Minibinder design against DNA primase/polymerase bifunctional N-terminal domain-containing protein

Target sequence: MLTPDLTAAAAVAARGLAVFPLEPGGRRPACSGWQLAATPAPASWPAGANIGVACRASGVVVLDLDVKNGDDGLGTFSWWLARHREQWPNTLTVATPSGGRHVYYRAPAGHVVVSSSGGATRLGPGIDVRAPGRRTGGWTVGPDSQIGGARYEVVRDAPVRDLPGWLVPLLRPRRLSSGPTTRTSVGV

Starting binder sequence: MPTPEEIYQKFYEKLKDLPDDEFIKGFDEAAEKLKEKYPGNKFLDKKILEAGRSYLKWEIKMDKEAAQ

All structures here are modelled, so every effect on binding is a prediction and not a measurement.

1. P4Y, made in the starting binder, gives a large predicted loss. The binder's proline, in helix 1, rests against target R83 and R85. Tyrosine keeps R83 but trades R85 for target A82. A compact, rigid ring probably suits this spot better than a long aromatic side chain, and proline may also help define the start of the helix. The starting binder remains the incumbent, the best design so far and the base for the next replacement.

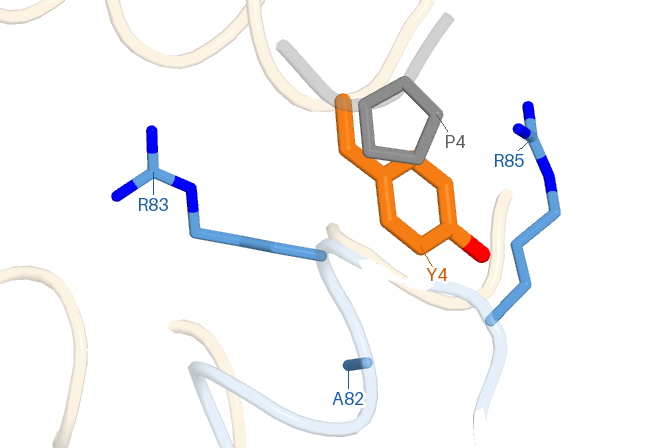
P4Y beside target A82, R83 and R85, with the old side chain in gray, the new one in orange and target residues in blue. The close-ups each come from a single predicted structure, whose polar contacts are dashed; a bond that most other predictions lack is treated as absent in the text.

2. I24V/S54R comes out ahead in the prediction. In binder helix 3, S54 has no lasting contact with the target, whereas the longer, positively charged arginine forms a salt bridge with target D72. Binder position 24, in helix 2, stays off the interface with either side chain. The new bridge is the likelier explanation, although the two replacements are not tested separately. Both are carried forward.

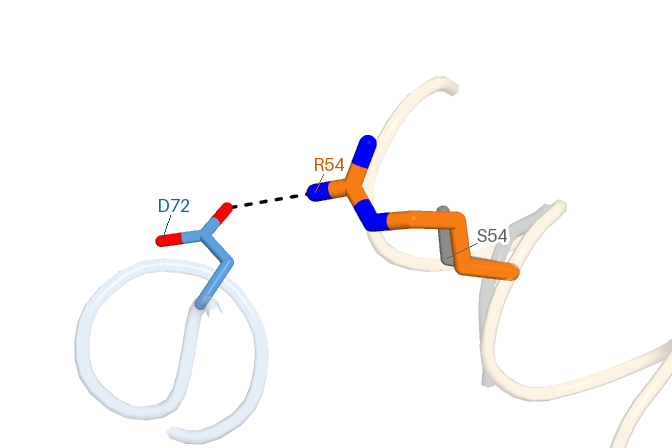
S54R and target D72.

3. With I48L, the design is expected to be a stronger binder. Isoleucine at this helix 3 position lies against target A82. Leucine keeps that contact and also reaches target W79, as does the binder's nearby A51. The two side chains are equal in size but branch at different carbons, which suggests a better fit of shape against the tryptophan ring. L48 joins the incumbent.

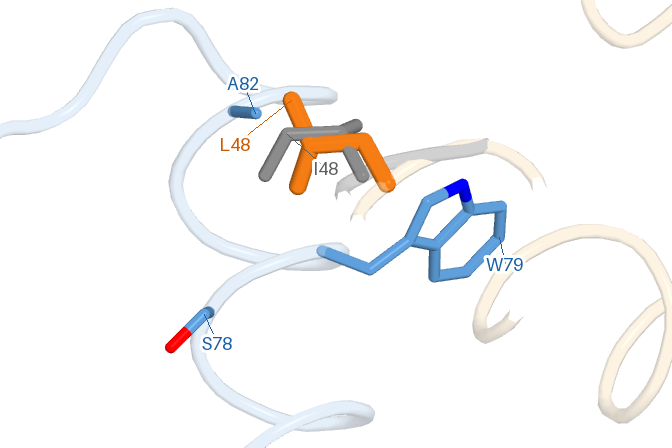
I48L near target S78, W79 and A82.

4. D63E leaves predicted binding essentially unchanged. Toward the end of binder helix 3, aspartate forms salt bridges with target R174 and R183. Glutamate, one carbon longer, pairs only with R174. Keeping the negative charge near R174 may be enough, with the R183 bridge adding little. The incumbent retains D63.

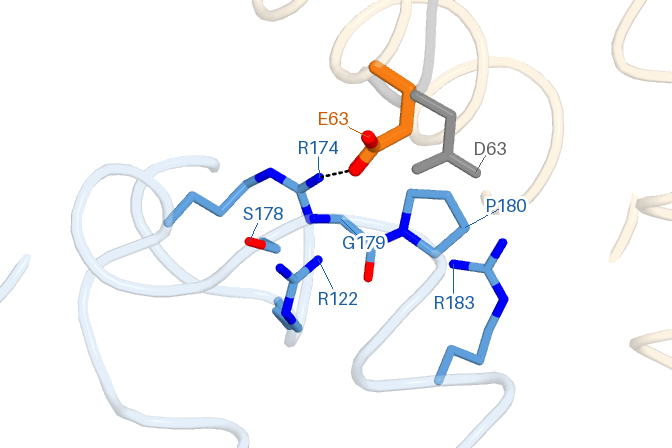
D63E with surrounding target residues, including R122, R174, P180 and R183.

5. R54Q/E59L/D63Q is predicted to bind much worse. All three replacements remove charges from binder helix 3. Q54 only grazes target G70, D71 and D72, in place of the bridge to D72. L59 lies against target V186, where E59 pairs with target R183, and Q63 gives up the bridges to target R174 and R183 for a faint contact with P180. The binder shifts, its Y8 leaving target R83 and meeting V188. The new nonpolar contacts apparently cannot offset the missing charge pairs, though no single replacement can be blamed.

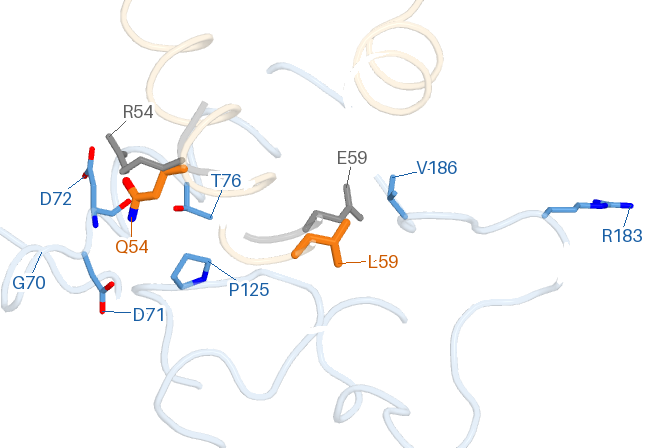
R54Q and E59L among target residues including G70, D71, D72, R183 and V186.

6. P4L/G52L comes out far behind in the prediction. Binder L4 touches target W79, A82 and R83 but lacks proline's contact with R85. In helix 3, G52 only skims target W79, while leucine presses against it. Meanwhile binder F43 loses target W79 and A82, and binder Y8 loses target R83. The added bulk may displace aromatic side chains that already serve this patch.

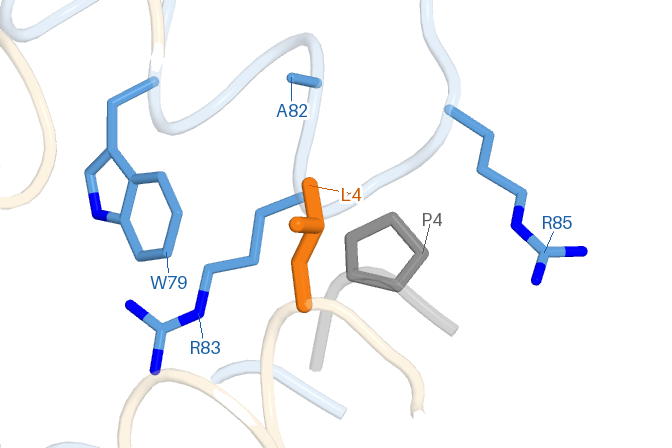
P4L alongside target W79, A82, R83 and R85.

7. L18V/M62K/K64R yields a predicted gain. Binder positions 18, in a loop, and 64, in helix 3, make no persistent target contact before or after. K62 lies along target R174 as methionine does, plausibly through the hydrocarbon part of its side chain. Elsewhere, binder E59 gains a salt bridge with R174, and binder W58 loses target G119. These contacts do not clearly explain the gain or single out its source. All three replacements enter the incumbent.

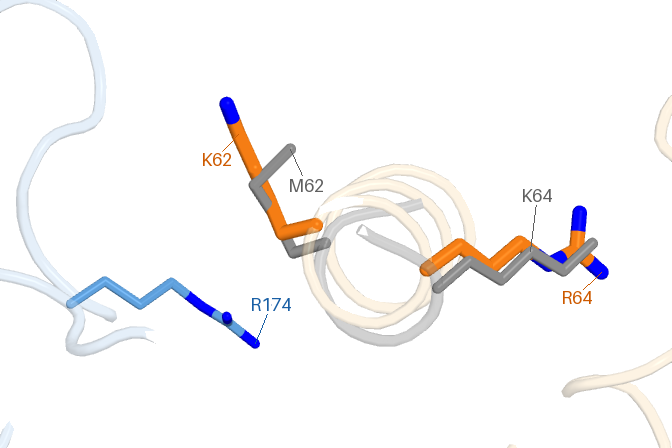
M62K and K64R, shown with target R174.

8. F43S/E59Q/A67L makes a much poorer predicted binder. From a binder loop, F43 covers target W79, A82 and R83, and the small, polar serine holds none of them. Q59 reduces the salt bridge with target R174 to a glancing contact, while binder position 67 stays off the interface. Losing the aromatic cover and losing the charge pair could both contribute.

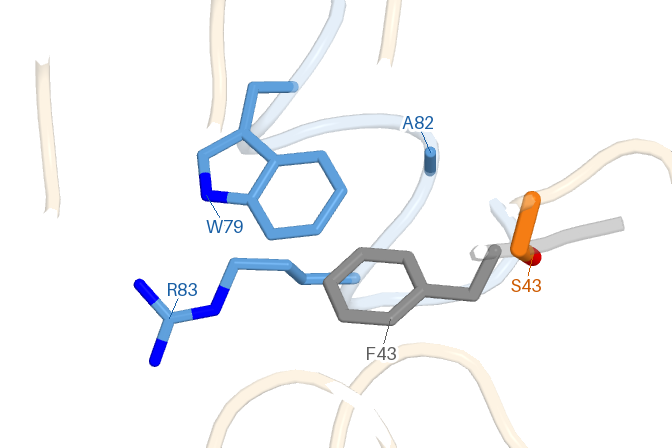
F43S opposite target W79, A82 and R83.

9. For L48Y/E59R/D63E, the result is a large predicted loss. Binder Y48 still touches target W79 and A82, but the binder sits differently. Neither R59 nor E63 keeps the salt bridge to target R174, and binder K62 loses that residue too. Placing a positive charge near an arginine is probably unfavorable, and tyrosine may be too bulky at 48. D63E alone is neutral in design 4, so it is the least likely cause.

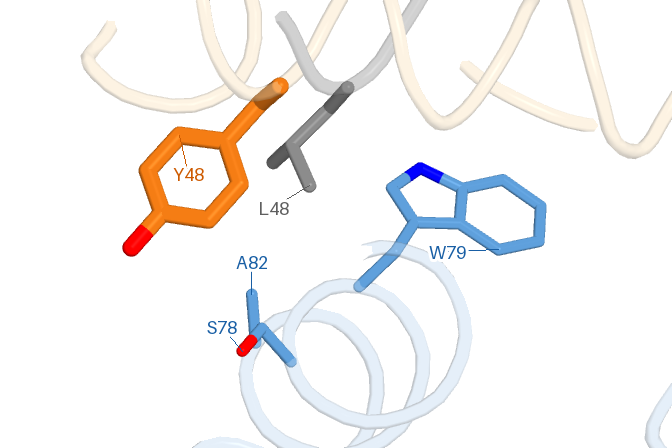
L48Y next to target S78, W79 and A82.

10. Y8L/F43P is expected to be a far weaker binder. In binder helix 1, Y8 spans target W79 and R83, whereas leucine reaches only W79. Proline in the loop keeps none of F43's target contacts. The binder moves, and its E5 loses a salt bridge with target R83. Removing both aromatic rings seems to loosen the hold on this target helix, despite new contacts from binder L48 and A51 to target S78 and G75, respectively.

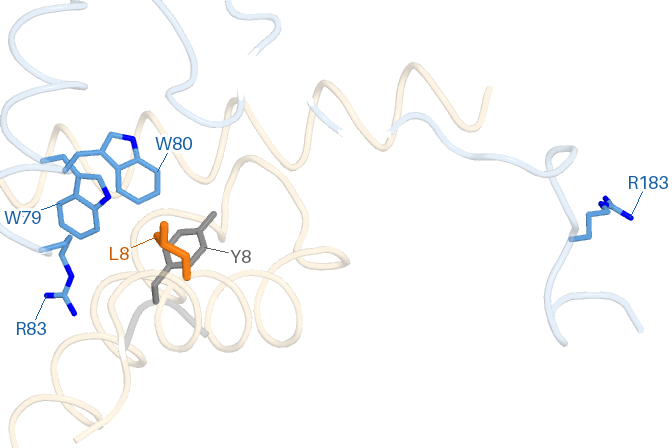
Y8L with target W79, W80, R83 and R183.

11. R54K is predicted to bind worse. Lysine preserves the positive charge in binder helix 3, yet the salt bridge with target D72 disappears and no stable contact takes its place. Arginine's longer reach and broad guanidinium group probably matter here, beyond charge alone. This single replacement supports the view that R54 contributes to the gain in design 2.

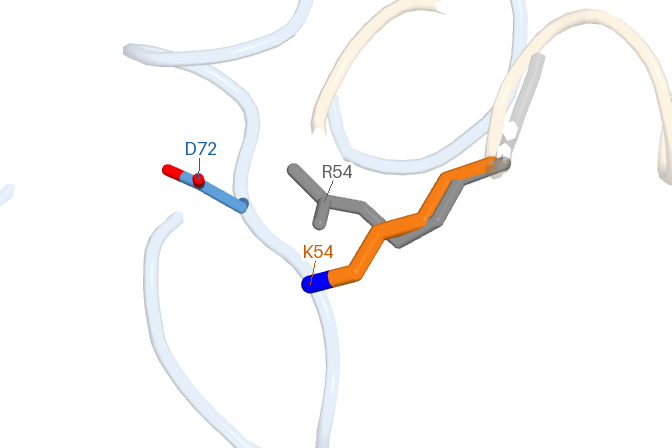
R54K and target D72.

12. P4L/G52A/E59Q falls far behind the incumbent in the prediction. As in design 6, binder L4 gains target W79 and A82 while losing R85, and the new side chain at 52 meets W79. Q59 only brushes target R174. The binder repositions, with its F43 losing target A82 and R83 and its Y8 losing R83. Crowding around W79 is again plausible, even with the small alanine, but its effect cannot be separated from that of the lost salt bridge.

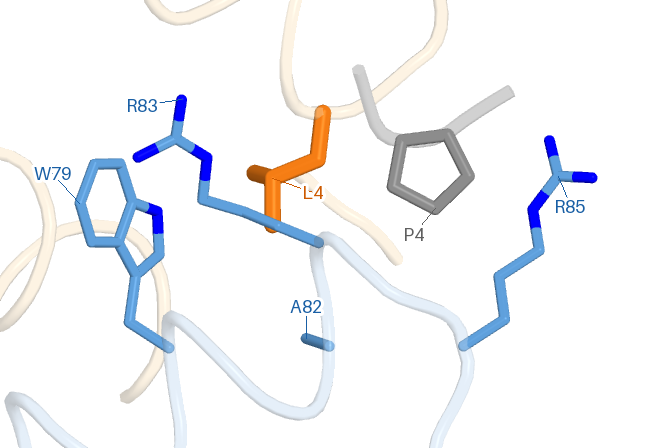
P4L near target W79, A82, R83 and R85.

13. Y8E produces a much poorer predicted binder. The glutamate still touches target W79 and R83, and it adds salt bridges with target R83 and R183. However, binder E5 loses its own bridge to R83, binder P4 loses target R85, and binder L48 loses W79. The new acid may simply compete with E5, while offering less surface than a tyrosine ring to support the surrounding packing.

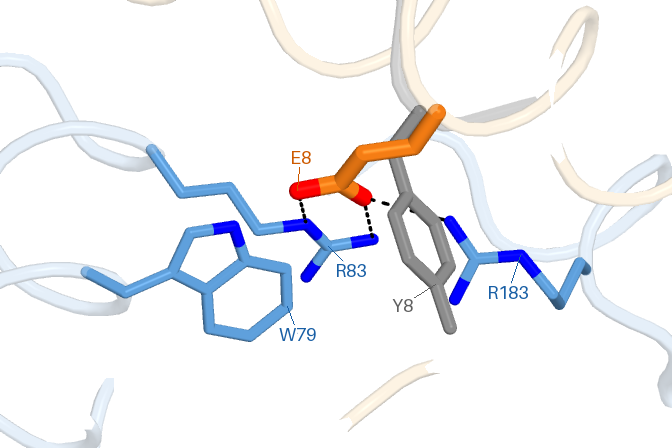
Y8E among target W79, R83 and R183.

14. Q9E/L48Y/K62Y is predicted to bind far worse. In binder helix 1, E9 loses glutamine's marginal contact with target R83. Y48 retains target W79 and A82, and Y62 keeps target R174 while adding L176. The binder's placement changes, and its P4 leaves target R85. The local contacts explain little of so large a loss. Both designs containing Y48 shift, which hints at excess bulk there, although neither isolates it.

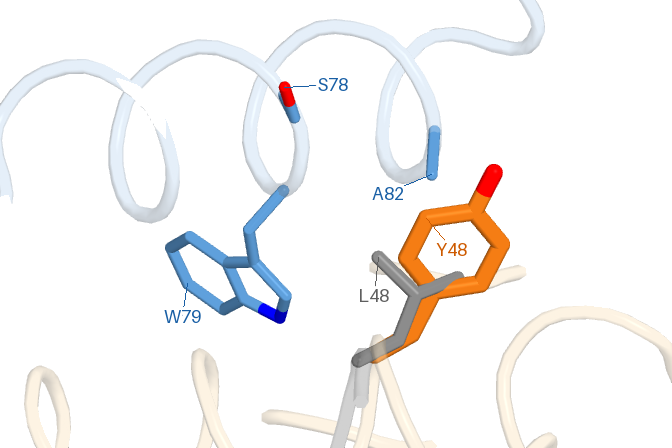
L48Y beside target S78, W79 and A82.

15. F43L brings a large predicted loss. Leucine keeps this binder loop position hydrophobic but touches only target A82, leaving W79 and R83. New contacts elsewhere, including a salt bridge from binder E59 to target R122, do not compensate. The broad, flat phenyl ring appears necessary to span this patch, which also fits the results with serine and proline in designs 8 and 10.

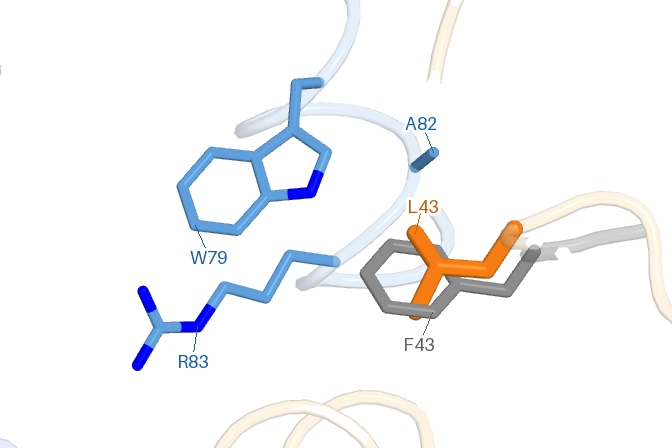
F43L with target W79, A82 and R83.

16. With R54N/E59L, the design is expected to be a much weaker binder. The short, neutral N54 loses the bridge to target D72 and scarcely reaches target P125. L59 exchanges the bridge to target R174 for nonpolar contact with target V188. The binder shifts, and its P4, Y8 and K62 lose target R85, R83 and R174, respectively. As in design 5, the charge pairs along helix 3 seem to help hold the whole binder in position.

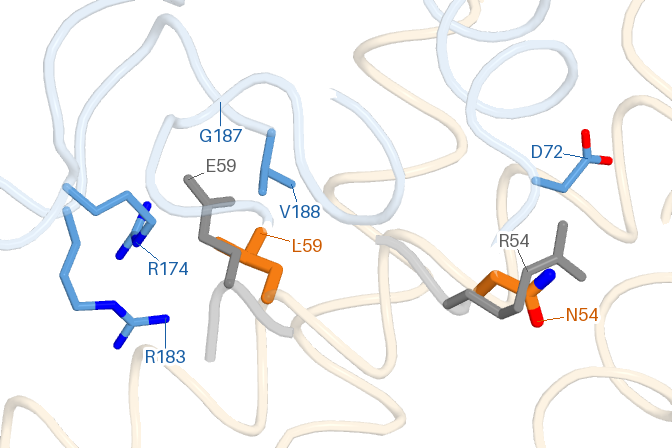
E59L and R54N with target D72, R174, R183, G187 and V188.

17. F43L/W58L/E59F comes out far behind in the prediction. In the incumbent, binder W58 lies against target G124, P125 and R174, E59 pairs with R174, and F43 covers the patch around target W79. The variant cannot be placed reliably on the target, so its contacts are unknown. F43L is already costly alone, which leaves the effect of the two helix 3 replacements unresolved.

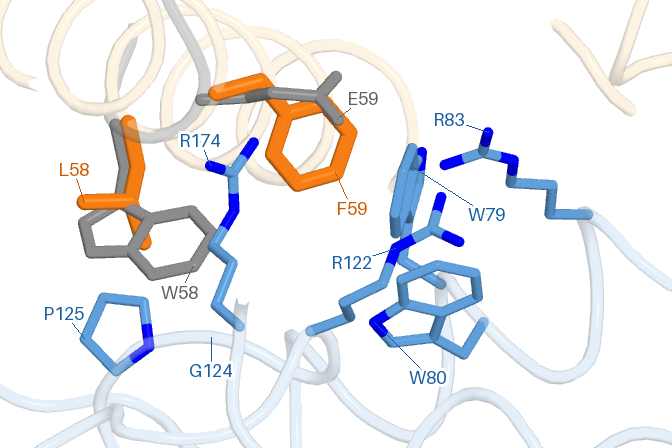
E59F and W58L, with the variant laid onto the incumbent's pose, near target residues including R122, G124, P125 and R174.

The best design overall is design 7, which carries L18V/I24V/I48L/S54R/M62K/K64R. It is predicted to bind far better than the starting binder, and its interface is modelled with confidence.

Final binder sequence: MPTPEEIYQKFYEKLKDVPDDEFVKGFDEAAEKLKEKYPGNKFLDKKLLEAGRRYLKWEIKKDREAAQ

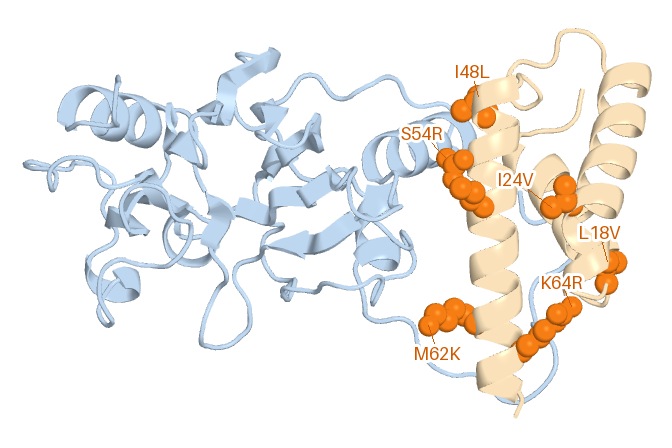
The whole final complex, with the target in pale blue, the binder in pale orange and the side chains that differ from the start as orange spheres.

The predictions favor a binder that fits closely around the target helix bearing W79, A82 and R83. Aromatic rings at binder positions 8 and 43, leucine at 48 and proline at 4 are each supported by a single replacement, and binder E5 adds a salt bridge to R83. Binder Y55 contacts target W79, W80 and G124 and hydrogen bonds to the backbone of target R122, while binder W58 covers target G124, P125 and R174. Both rings look important in the models, though neither is tested alone.

Along helix 3, the predictions favor complementary charges: arginine at binder position 54 for target D72, and acids at 59 and 63 for target R174. Aspartate and glutamate serve about equally at 63, and the case for keeping these acids rests on combined replacements. Binder K62 and A66 complete this end of the interface against target R174 and L176.

The predictions disfavor removing the rings at binder positions 8 and 43, enlarging position 4 and putting even lysine in place of R54. Designs that add bulk at 48 or 52, or that neutralize or reverse the charge at 59, also fare poorly, though always alongside other replacements. A new contact is unlikely to improve predicted binding if it disturbs the existing packing around target W79 and R83.